The target is beta-hydroxyacyl-ACP dehydratase from a Cloacimonadota bacterium.

Target sequence: MVRYIFIQNFQVSEDTNSLSATVSINKDFWVFKDHFPGFPIFPGALMVETLAQHCVALMMQKKDKESSVLPTLIQVDRAKFLEPVTPDCVLNISIKKEMEMYPNFKFLGEIHVNDRKVCSARLTMAFKDMGIGGGLDFMDFFLKGMS

Starting minibinder: MSDYRGLPLRDKLAMLLMFAEMFLVDYRRLAAEGKDPELMRELARKIAIAFDAKDRLEAGEPVDPNAFDPGLDPENPDPEVAQALIDRFRRELA

Predicted structure:
């Protein structure tokens, strides 16, 4: 799974409290080979992942210079999957910050397709201090995962 | 378990850039504080490895977690040289 591809473009509001974005989903996306043959449906789990990635993008607008803290998904509440999402389509992403008490954040995330809401969730995110050692370990894990 | 072999080249390069940027910030902070020379050495080594991995990936070669970019001293890099390489790498990915 390539989580990185769920961010294609986005715009952050002037007050940095919201983000809007678009994500193009096409029939060649690898997940549709198995989910489901002849009837491609974008999984609800990937809709939540898409929302989480855009929460990260919004949080990173105000990240301190200290590199050892990174955004982490803590909890997802009231996830709703209101309509099936089929390729080809464009996801319209809306993230609104509902609470900030550093290092913790709560967001309302929504996805619309053709002006119809297909997904909503509330996400609790936090900056976590991985420490310098945590970052070094992550790179080692990444390099091993490439071989 | 986790498998990054399937990531597109651009995404692999973006991850290496992220690591290099993070580690240089940490390296400079520790240098300014006069703290933890062993950790500074590890950060320096990882920056040099990240750039070697970049070069290997661009050439279609396997990554070597013990190889260093010849343009960076893995024991005591010049932070301005490292920064210049990062800035160039960032422009290449833009």
């Amino acid at each position: 799974m390539v989580r990185y591809i769920f961010i294609q473009n986005f715009q952050v509001s002037e007050d940095t409290n919201s983000l809007s974005a678009t994500v193009s989903i096409n029939k060649d996306f690898w997940v549709f080979k198995d989910h489901f043959p002849g009837f491609p449906i974008f999984p609800g789990a990937l809709m939540v992942e898409t929302l989480a990635q855009h929460c990260v993008a919004l949080m990173m607008q105000k990240k301190d210079k200290e590199s050892s803290v990174l955004p982490t998904l803590i909890q997802v509440d009231r996830a709703k999957f209101l309509e099936p999402v089929t390729p080809d389509c464009v996801l319209n992403i809306s993230i609104k910050k509902e609470m900030e008490m550093y290092p913790n954040f709560k967001f309302l995330g929504e996805i619309h397709v053709n002006d119809r809401k297909v997904c909503s969730a509330r996400l609790t995110m936090a900056f976590k201090d991985m420490g310098i050692g945590g970052g070094l370990d992550f790179m080692d894990f990444f390099l091993k995962g490439m071989s | 378990m986790s498998d990054y072999r399937g990531l597109p080249l651009r995404d692999k390069l973006a991850m290496l850039l992220m690591f290099a940027e993070m580690f240089l910030v940490d390296y400079r902070r520790l240098a300014a504080e006069g703290k933890d020379p062993e950790l500074m050495r590890e950060l320096a080594r990882k920056i040099a490895i990240a750039f070697d991995a970049k070069d290997r990936l661009e050439a279609g070669e396997p990554v070597d977690p013990n190889a260093f970019d010849p343009g960076l001293d893995p024991e005591n890099p010049d932070p301005e040289v490292a920064q210049a390489l990062i800035d160039r790498f960032r422009r290449e990915l833009a």

Every structure and binding outcome here was computed, and none was measured.

## Mutant 1

A14G/L43I/A53E gave a predicted loss against the starting design, our first reference, and could not be placed reliably on the target. Binder L43, in helix 2, had rested against target I132 and L136, A53 had grazed target L143, and A14 had no consistent partner. Glycine and isoleucine can both make a helix less stable, but these changes could not be judged separately.

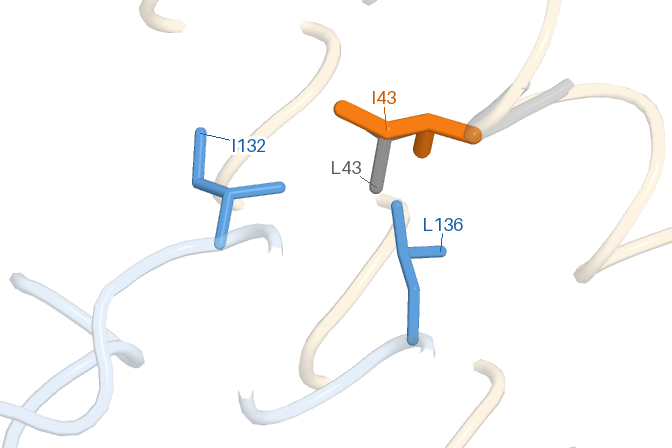
L43I on the reference pose beside target I132 and L136, with the old side chain gray, the new one orange and target residues blue. Here and below, any dashes link polar atoms that lie close in one sampled model; the description keeps to bonds found in a majority of the models.

## Mutant 2

R29K produced a predicted gain and became the reference. In helix 1, arginine had only brushed target I132, whereas lysine lay against it, perhaps using its flexible hydrocarbon stem. The binder also repositioned: its M15 traded target F138 for M60, its D26 hydrogen-bonded to the backbone of target G133, and its N-terminal loop left target F141. The benefit may therefore have reached beyond one side chain.

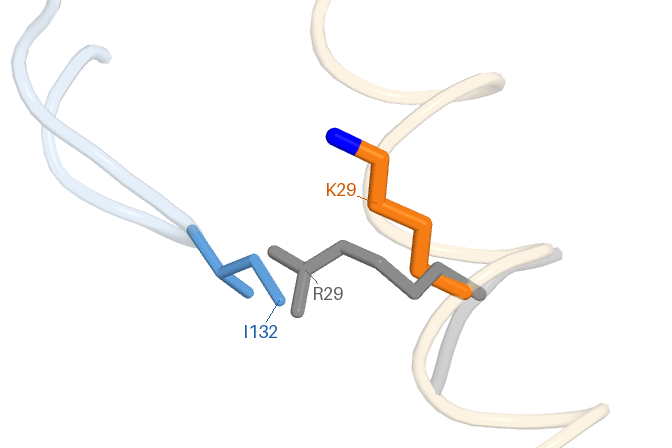
R29K beside target I132, with the old binder overlaid on the new pose.

## Mutant 3

With L7Y/M18D/A50W came a large predicted loss and no trustworthy docking. Binder M18 had touched target K63 and L70, A50 had sat against target M139, and loop residue L7 had made only glancing contact. Aspartate removed a long nonpolar side chain and tryptophan added considerable bulk, so either might have hurt.

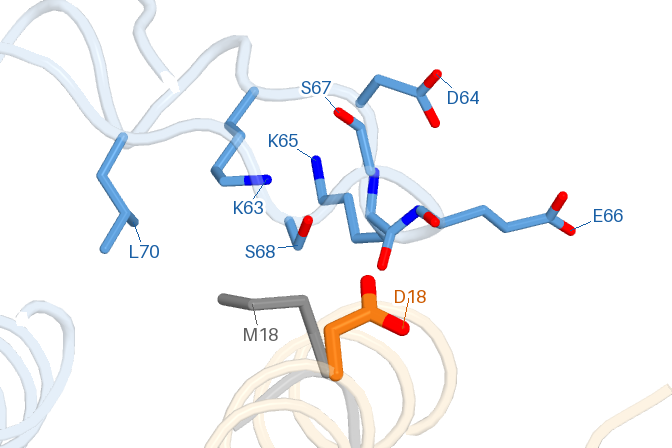
M18D on the reference pose, with target K63 through S68 and L70.

## Mutant 4

Y4T left predicted binding essentially unchanged, and the reference stayed. In the binder's N-terminal loop, tyrosine had leaned on target F10, F142 and G145, while threonine merely skimmed target Q8 and N9. Those aromatic contacts were apparently dispensable.

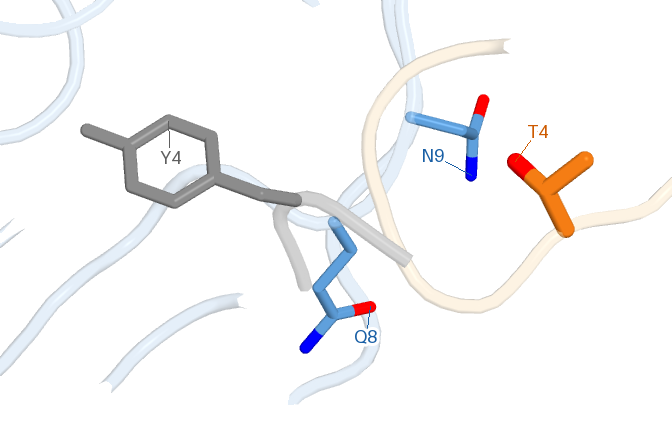
Y4T near target Q8 and N9, with the old binder overlaid on the new pose.

## Mutant 5

D11Q/K46R/P77F was a predicted tie and was not kept. Like lysine, binder R46 touched target L136 and formed a salt bridge with D140, and it also reached M139 and hydrogen-bonded to the L136 backbone. Binder Q11 grazed target F10, and position 77 remained without a regular partner. However, the binder moved and its K29 left target I132, possibly offsetting the additions.

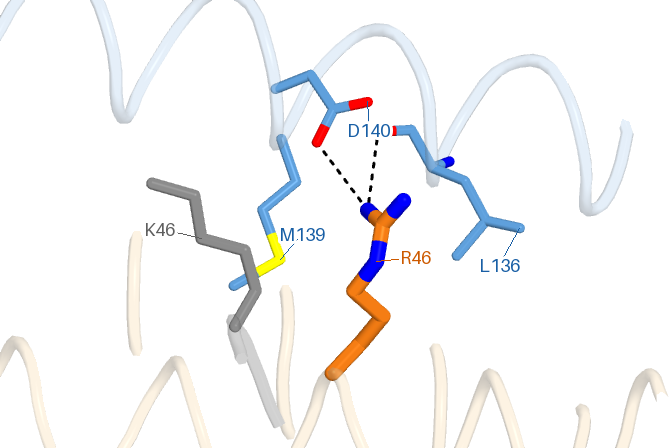
K46R with target L136, M139 and D140.

## Mutant 6

A50V led to a predicted loss, with no dependable model of the complex. Alanine in the binder's helix 2 had nestled against target M139. Valine is larger and branches close to the backbone, so it may have crowded that contact or strained the helix.

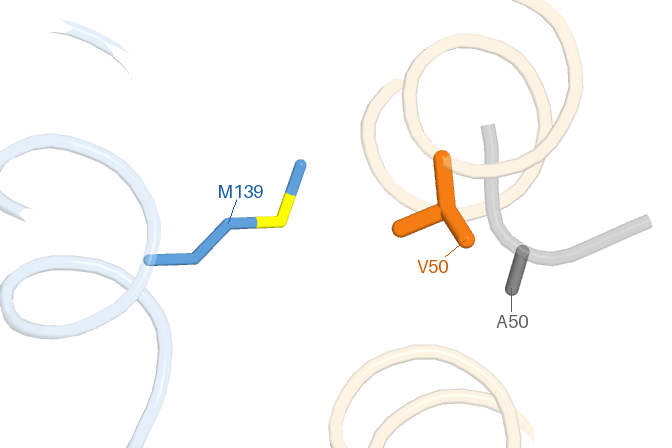
A50V beside target M139.

## Mutant 7

For L39R/E42Q/P65E, the result was a predicted loss. Binder R39 met target I132 and L136 more fully than leucine had, Q42 stayed on target L136, and E65 stayed on target L143. But the binder settled differently, losing its contacts from M15 to target M60, D26 to G133 and K29 to I132. Mutant 5 had lost these too and held level, so the contacts did not fully explain the result.

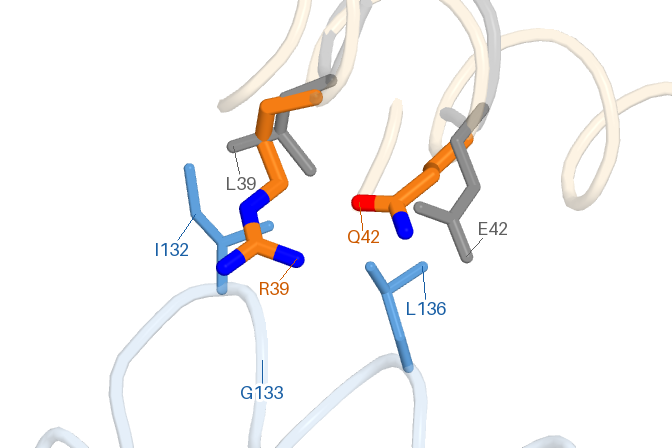
L39R and E42Q near target I132, G133 and L136, with the old binder overlaid on the new pose.

## Mutant 8

S2L/A14V/L43F brought a large predicted loss and left the binder's placement uncertain. Binder S2 had hydrogen-bonded to the backbone of target Q8, A14 had touched target K65, and L43 had touched target L136. Leucine lacks serine's hydroxyl, and a rigid ring at 43 may have fitted poorly, though neither was tested alone.

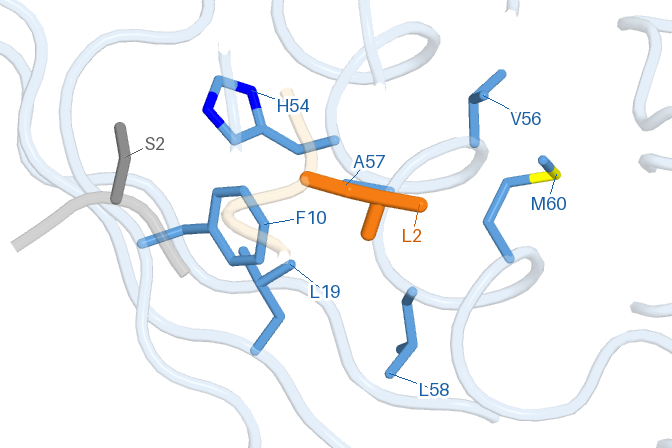
S2L on the reference pose, with target F10, L19, H54, V56, A57, L58 and M60.

## Mutant 9

A50L resulted in a predicted loss, again without a reliable bound arrangement. Leucine suits helices well, so its sharing valine's fate pointed toward size. There was probably little room between this binder position and target M139.

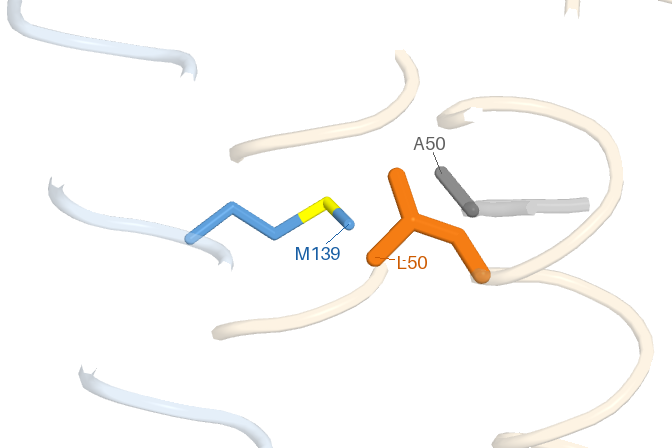
A50L beside target M139.

## Mutant 10

F23L caused a large predicted loss, and no convincing complex emerged. The ring in the binder's helix 1 had covered target G135, L136 and M139. Having no side chain, glycine leaves a shallow space on a helix that a flat ring can fill. Leucine, although hydrophobic, presumably could not cover it as well.

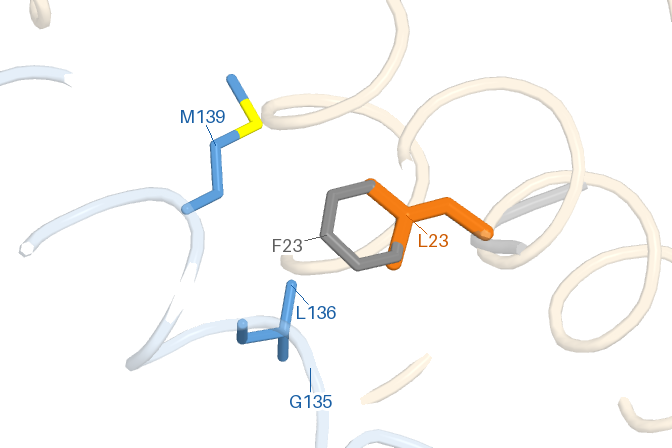
F23L on the reference pose, with target G135, L136 and M139.

## Mutant 11

D3Q/A14I/L16Y delivered a large predicted gain, and all three changes entered the reference. Binder L16 had touched target F142. Tyrosine kept that contact, extended to M139, L143 and S147, and hydrogen-bonded to S147, a plausible fit for a ring with a polar tip. Binder I14 stayed against target K65, and Q3 only grazed target Q11.

Elsewhere, binder L7 settled against target M60 and F142, and binder K12 gave up target M146 while hydrogen-bonding to the S147 backbone. Y16 offered the most visible explanation, but its contribution was not isolated.

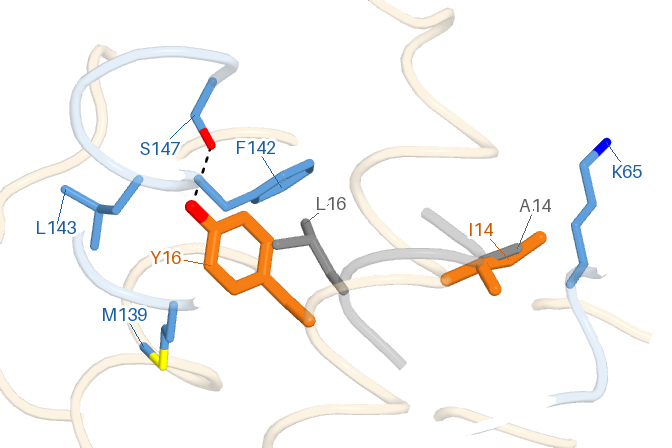
L16Y and A14I with target K65, M139, F142, L143 and S147.

## Mutant 12

From F19N/L39S/L43F came a large predicted loss, with no credible docking. Binder F19 had lain among target F138, M139 and F142, a greasy patch poorly suited to a small polar asparagine. Serine also trimmed the binder's lightly engaged L39, and phenylalanine again replaced L43 beside target L136, so the cause remained open.

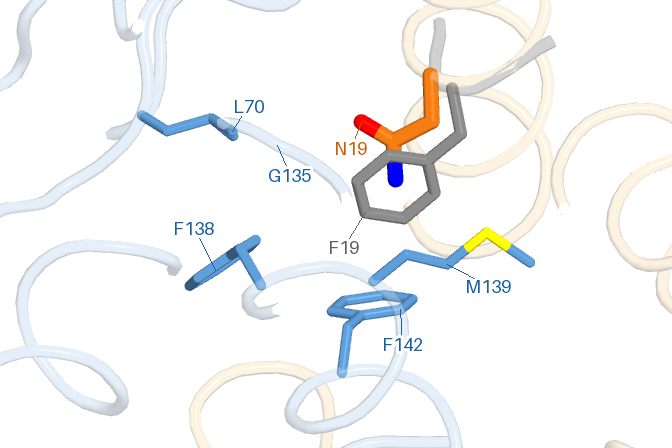
F19N on the reference pose, with target L70, G135, F138, M139 and F142.

## Mutant 13

F19L/K46R/A50T showed a large predicted loss and could not be positioned with confidence. All three original binder residues had touched target M139. Since K46R had been tolerated in mutant 5, the likelier causes were the missing ring at 19 and the extra bulk at 50.

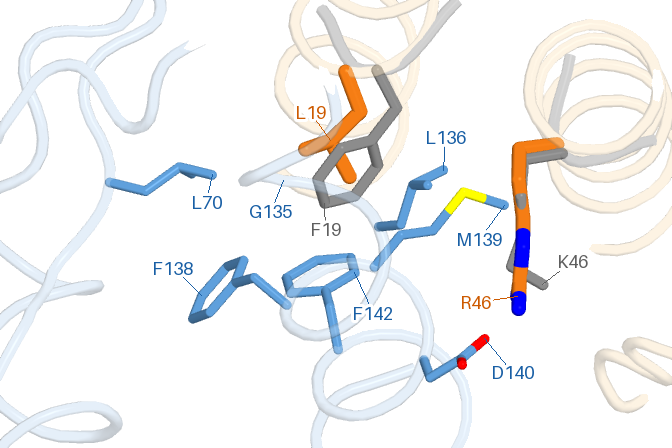
F19L and K46R on the reference pose, with target L70, G135, L136, F138, M139, D140 and F142.

## Mutant 14

D11A/E42K/K46F ended in a large predicted loss. Alanine removed the salt bridge from binder D11 to target K65 and touched target F10 instead. Binder K42 stayed on target L136, while F46 kept L136 and M139 but put a nonpolar ring against the acidic D140. The binder also moved, separating its K12 from target S147. Poorer polar pairing may have contributed.

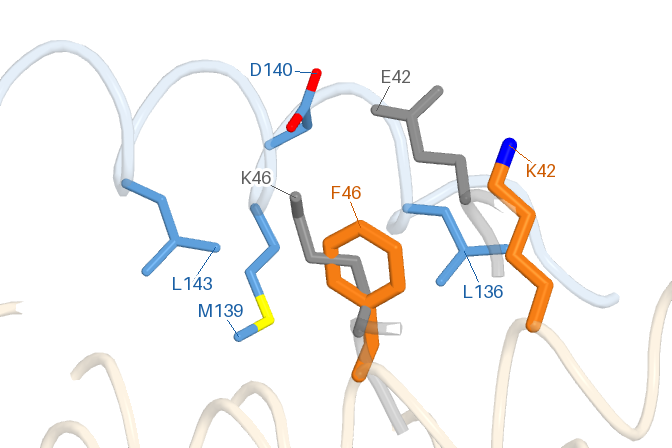
K46F and E42K with target L136, M139, D140 and L143.

## Mutant 15

The outcome for R5F/F19L/L43R was a large predicted loss, with the bound position unresolved. Binder R5 had only skimmed target F10, so the other changes seemed more consequential. One removed the ring beside target F138, M139 and F142, and the other put a charge where leucine had met target L136.

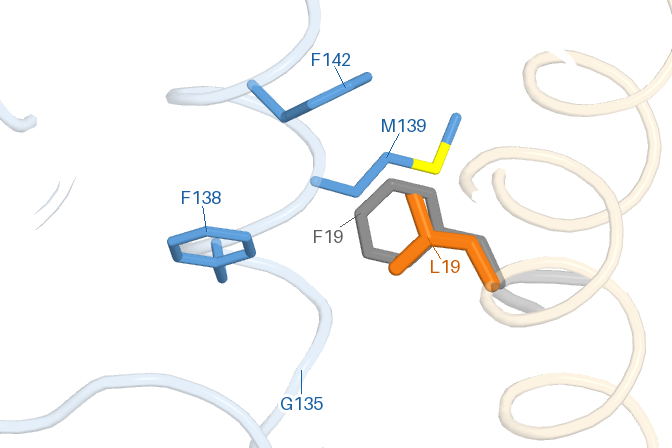
F19L on the reference pose, with target G135, F138, M139 and F142.

## Mutant 16

S2P/K12R/D26E yielded a predicted gain and became the reference. Binder P2, like serine, hardly engaged the target. R12 preserved lysine's contacts with target F142 and S147, including the hydrogen bond to the S147 backbone. E26 stayed on target I132 but lost aspartate's bond to G133. Elsewhere, binder M15 gained target F138 and M22 gained I132, while M18 left L70 and L30 left I132. These exchanges did not clearly explain the gain.

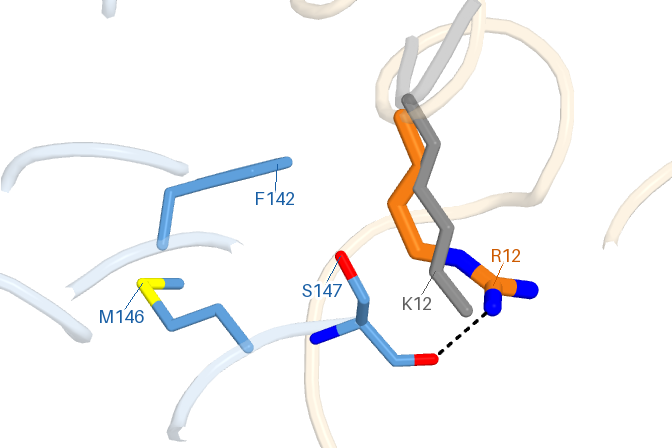
K12R with target F142, M146 and S147.

## What the predictions favored

Mutant 16 was the best design overall, a large predicted gain over the start with a confidently modelled interface. It carried S2P/D3Q/K12R/A14I/L16Y/D26E/R29K.

Final sequence: MPQYRGLPLRDRLIMYLMFAEMFLVEYRKLAAEGKDPELMRELARKIAIAFDAKDRLEAGEPVDPNAFDPGLDPENPDPEVAQALIDRFRRELA

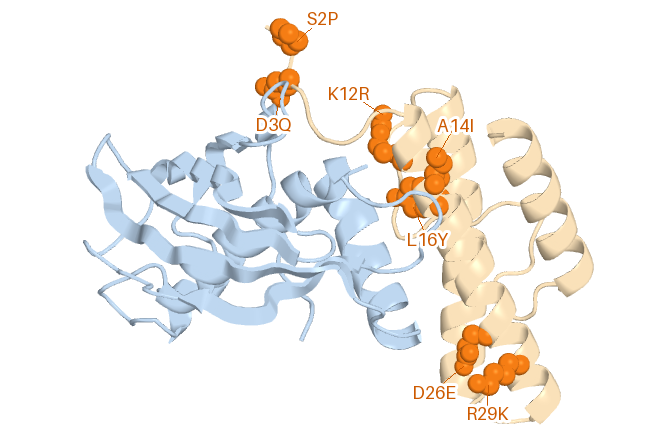
The final complex, with the target pale blue, the binder pale orange and side chains that differ from the start as orange spheres.

The predictions favored covering the hydrophobic face of the target's C-terminal helix, from I132 to M146, with aromatic rings from the binder's helix 1. Binder F23 lay over G135, L136 and M139, F19 met F138, M139 and F142, and Y16 reached from M139 to a hydrogen bond with S147. The evidence was firmest for F23, since 16 and 19 changed only alongside other positions. Binder L7 and M15 extended this nonpolar surface to target M60, while L43 and a small A50 suited helix 2 opposite target L136 and M139.

Around that core, the favored design had polar side chains: binder D11 paired with target K65, R12 bonded to the backbone of target S147, and K46 laid its long stem along target L136 and M139. Lysine was preferred to arginine at binder position 29, although its contact with target I132 did not persist.

The predictions argued against shrinking binder F23 or enlarging A50 and, less directly, against replacing F19 or L43, or combining the loss of D11's charge with a ring at 46.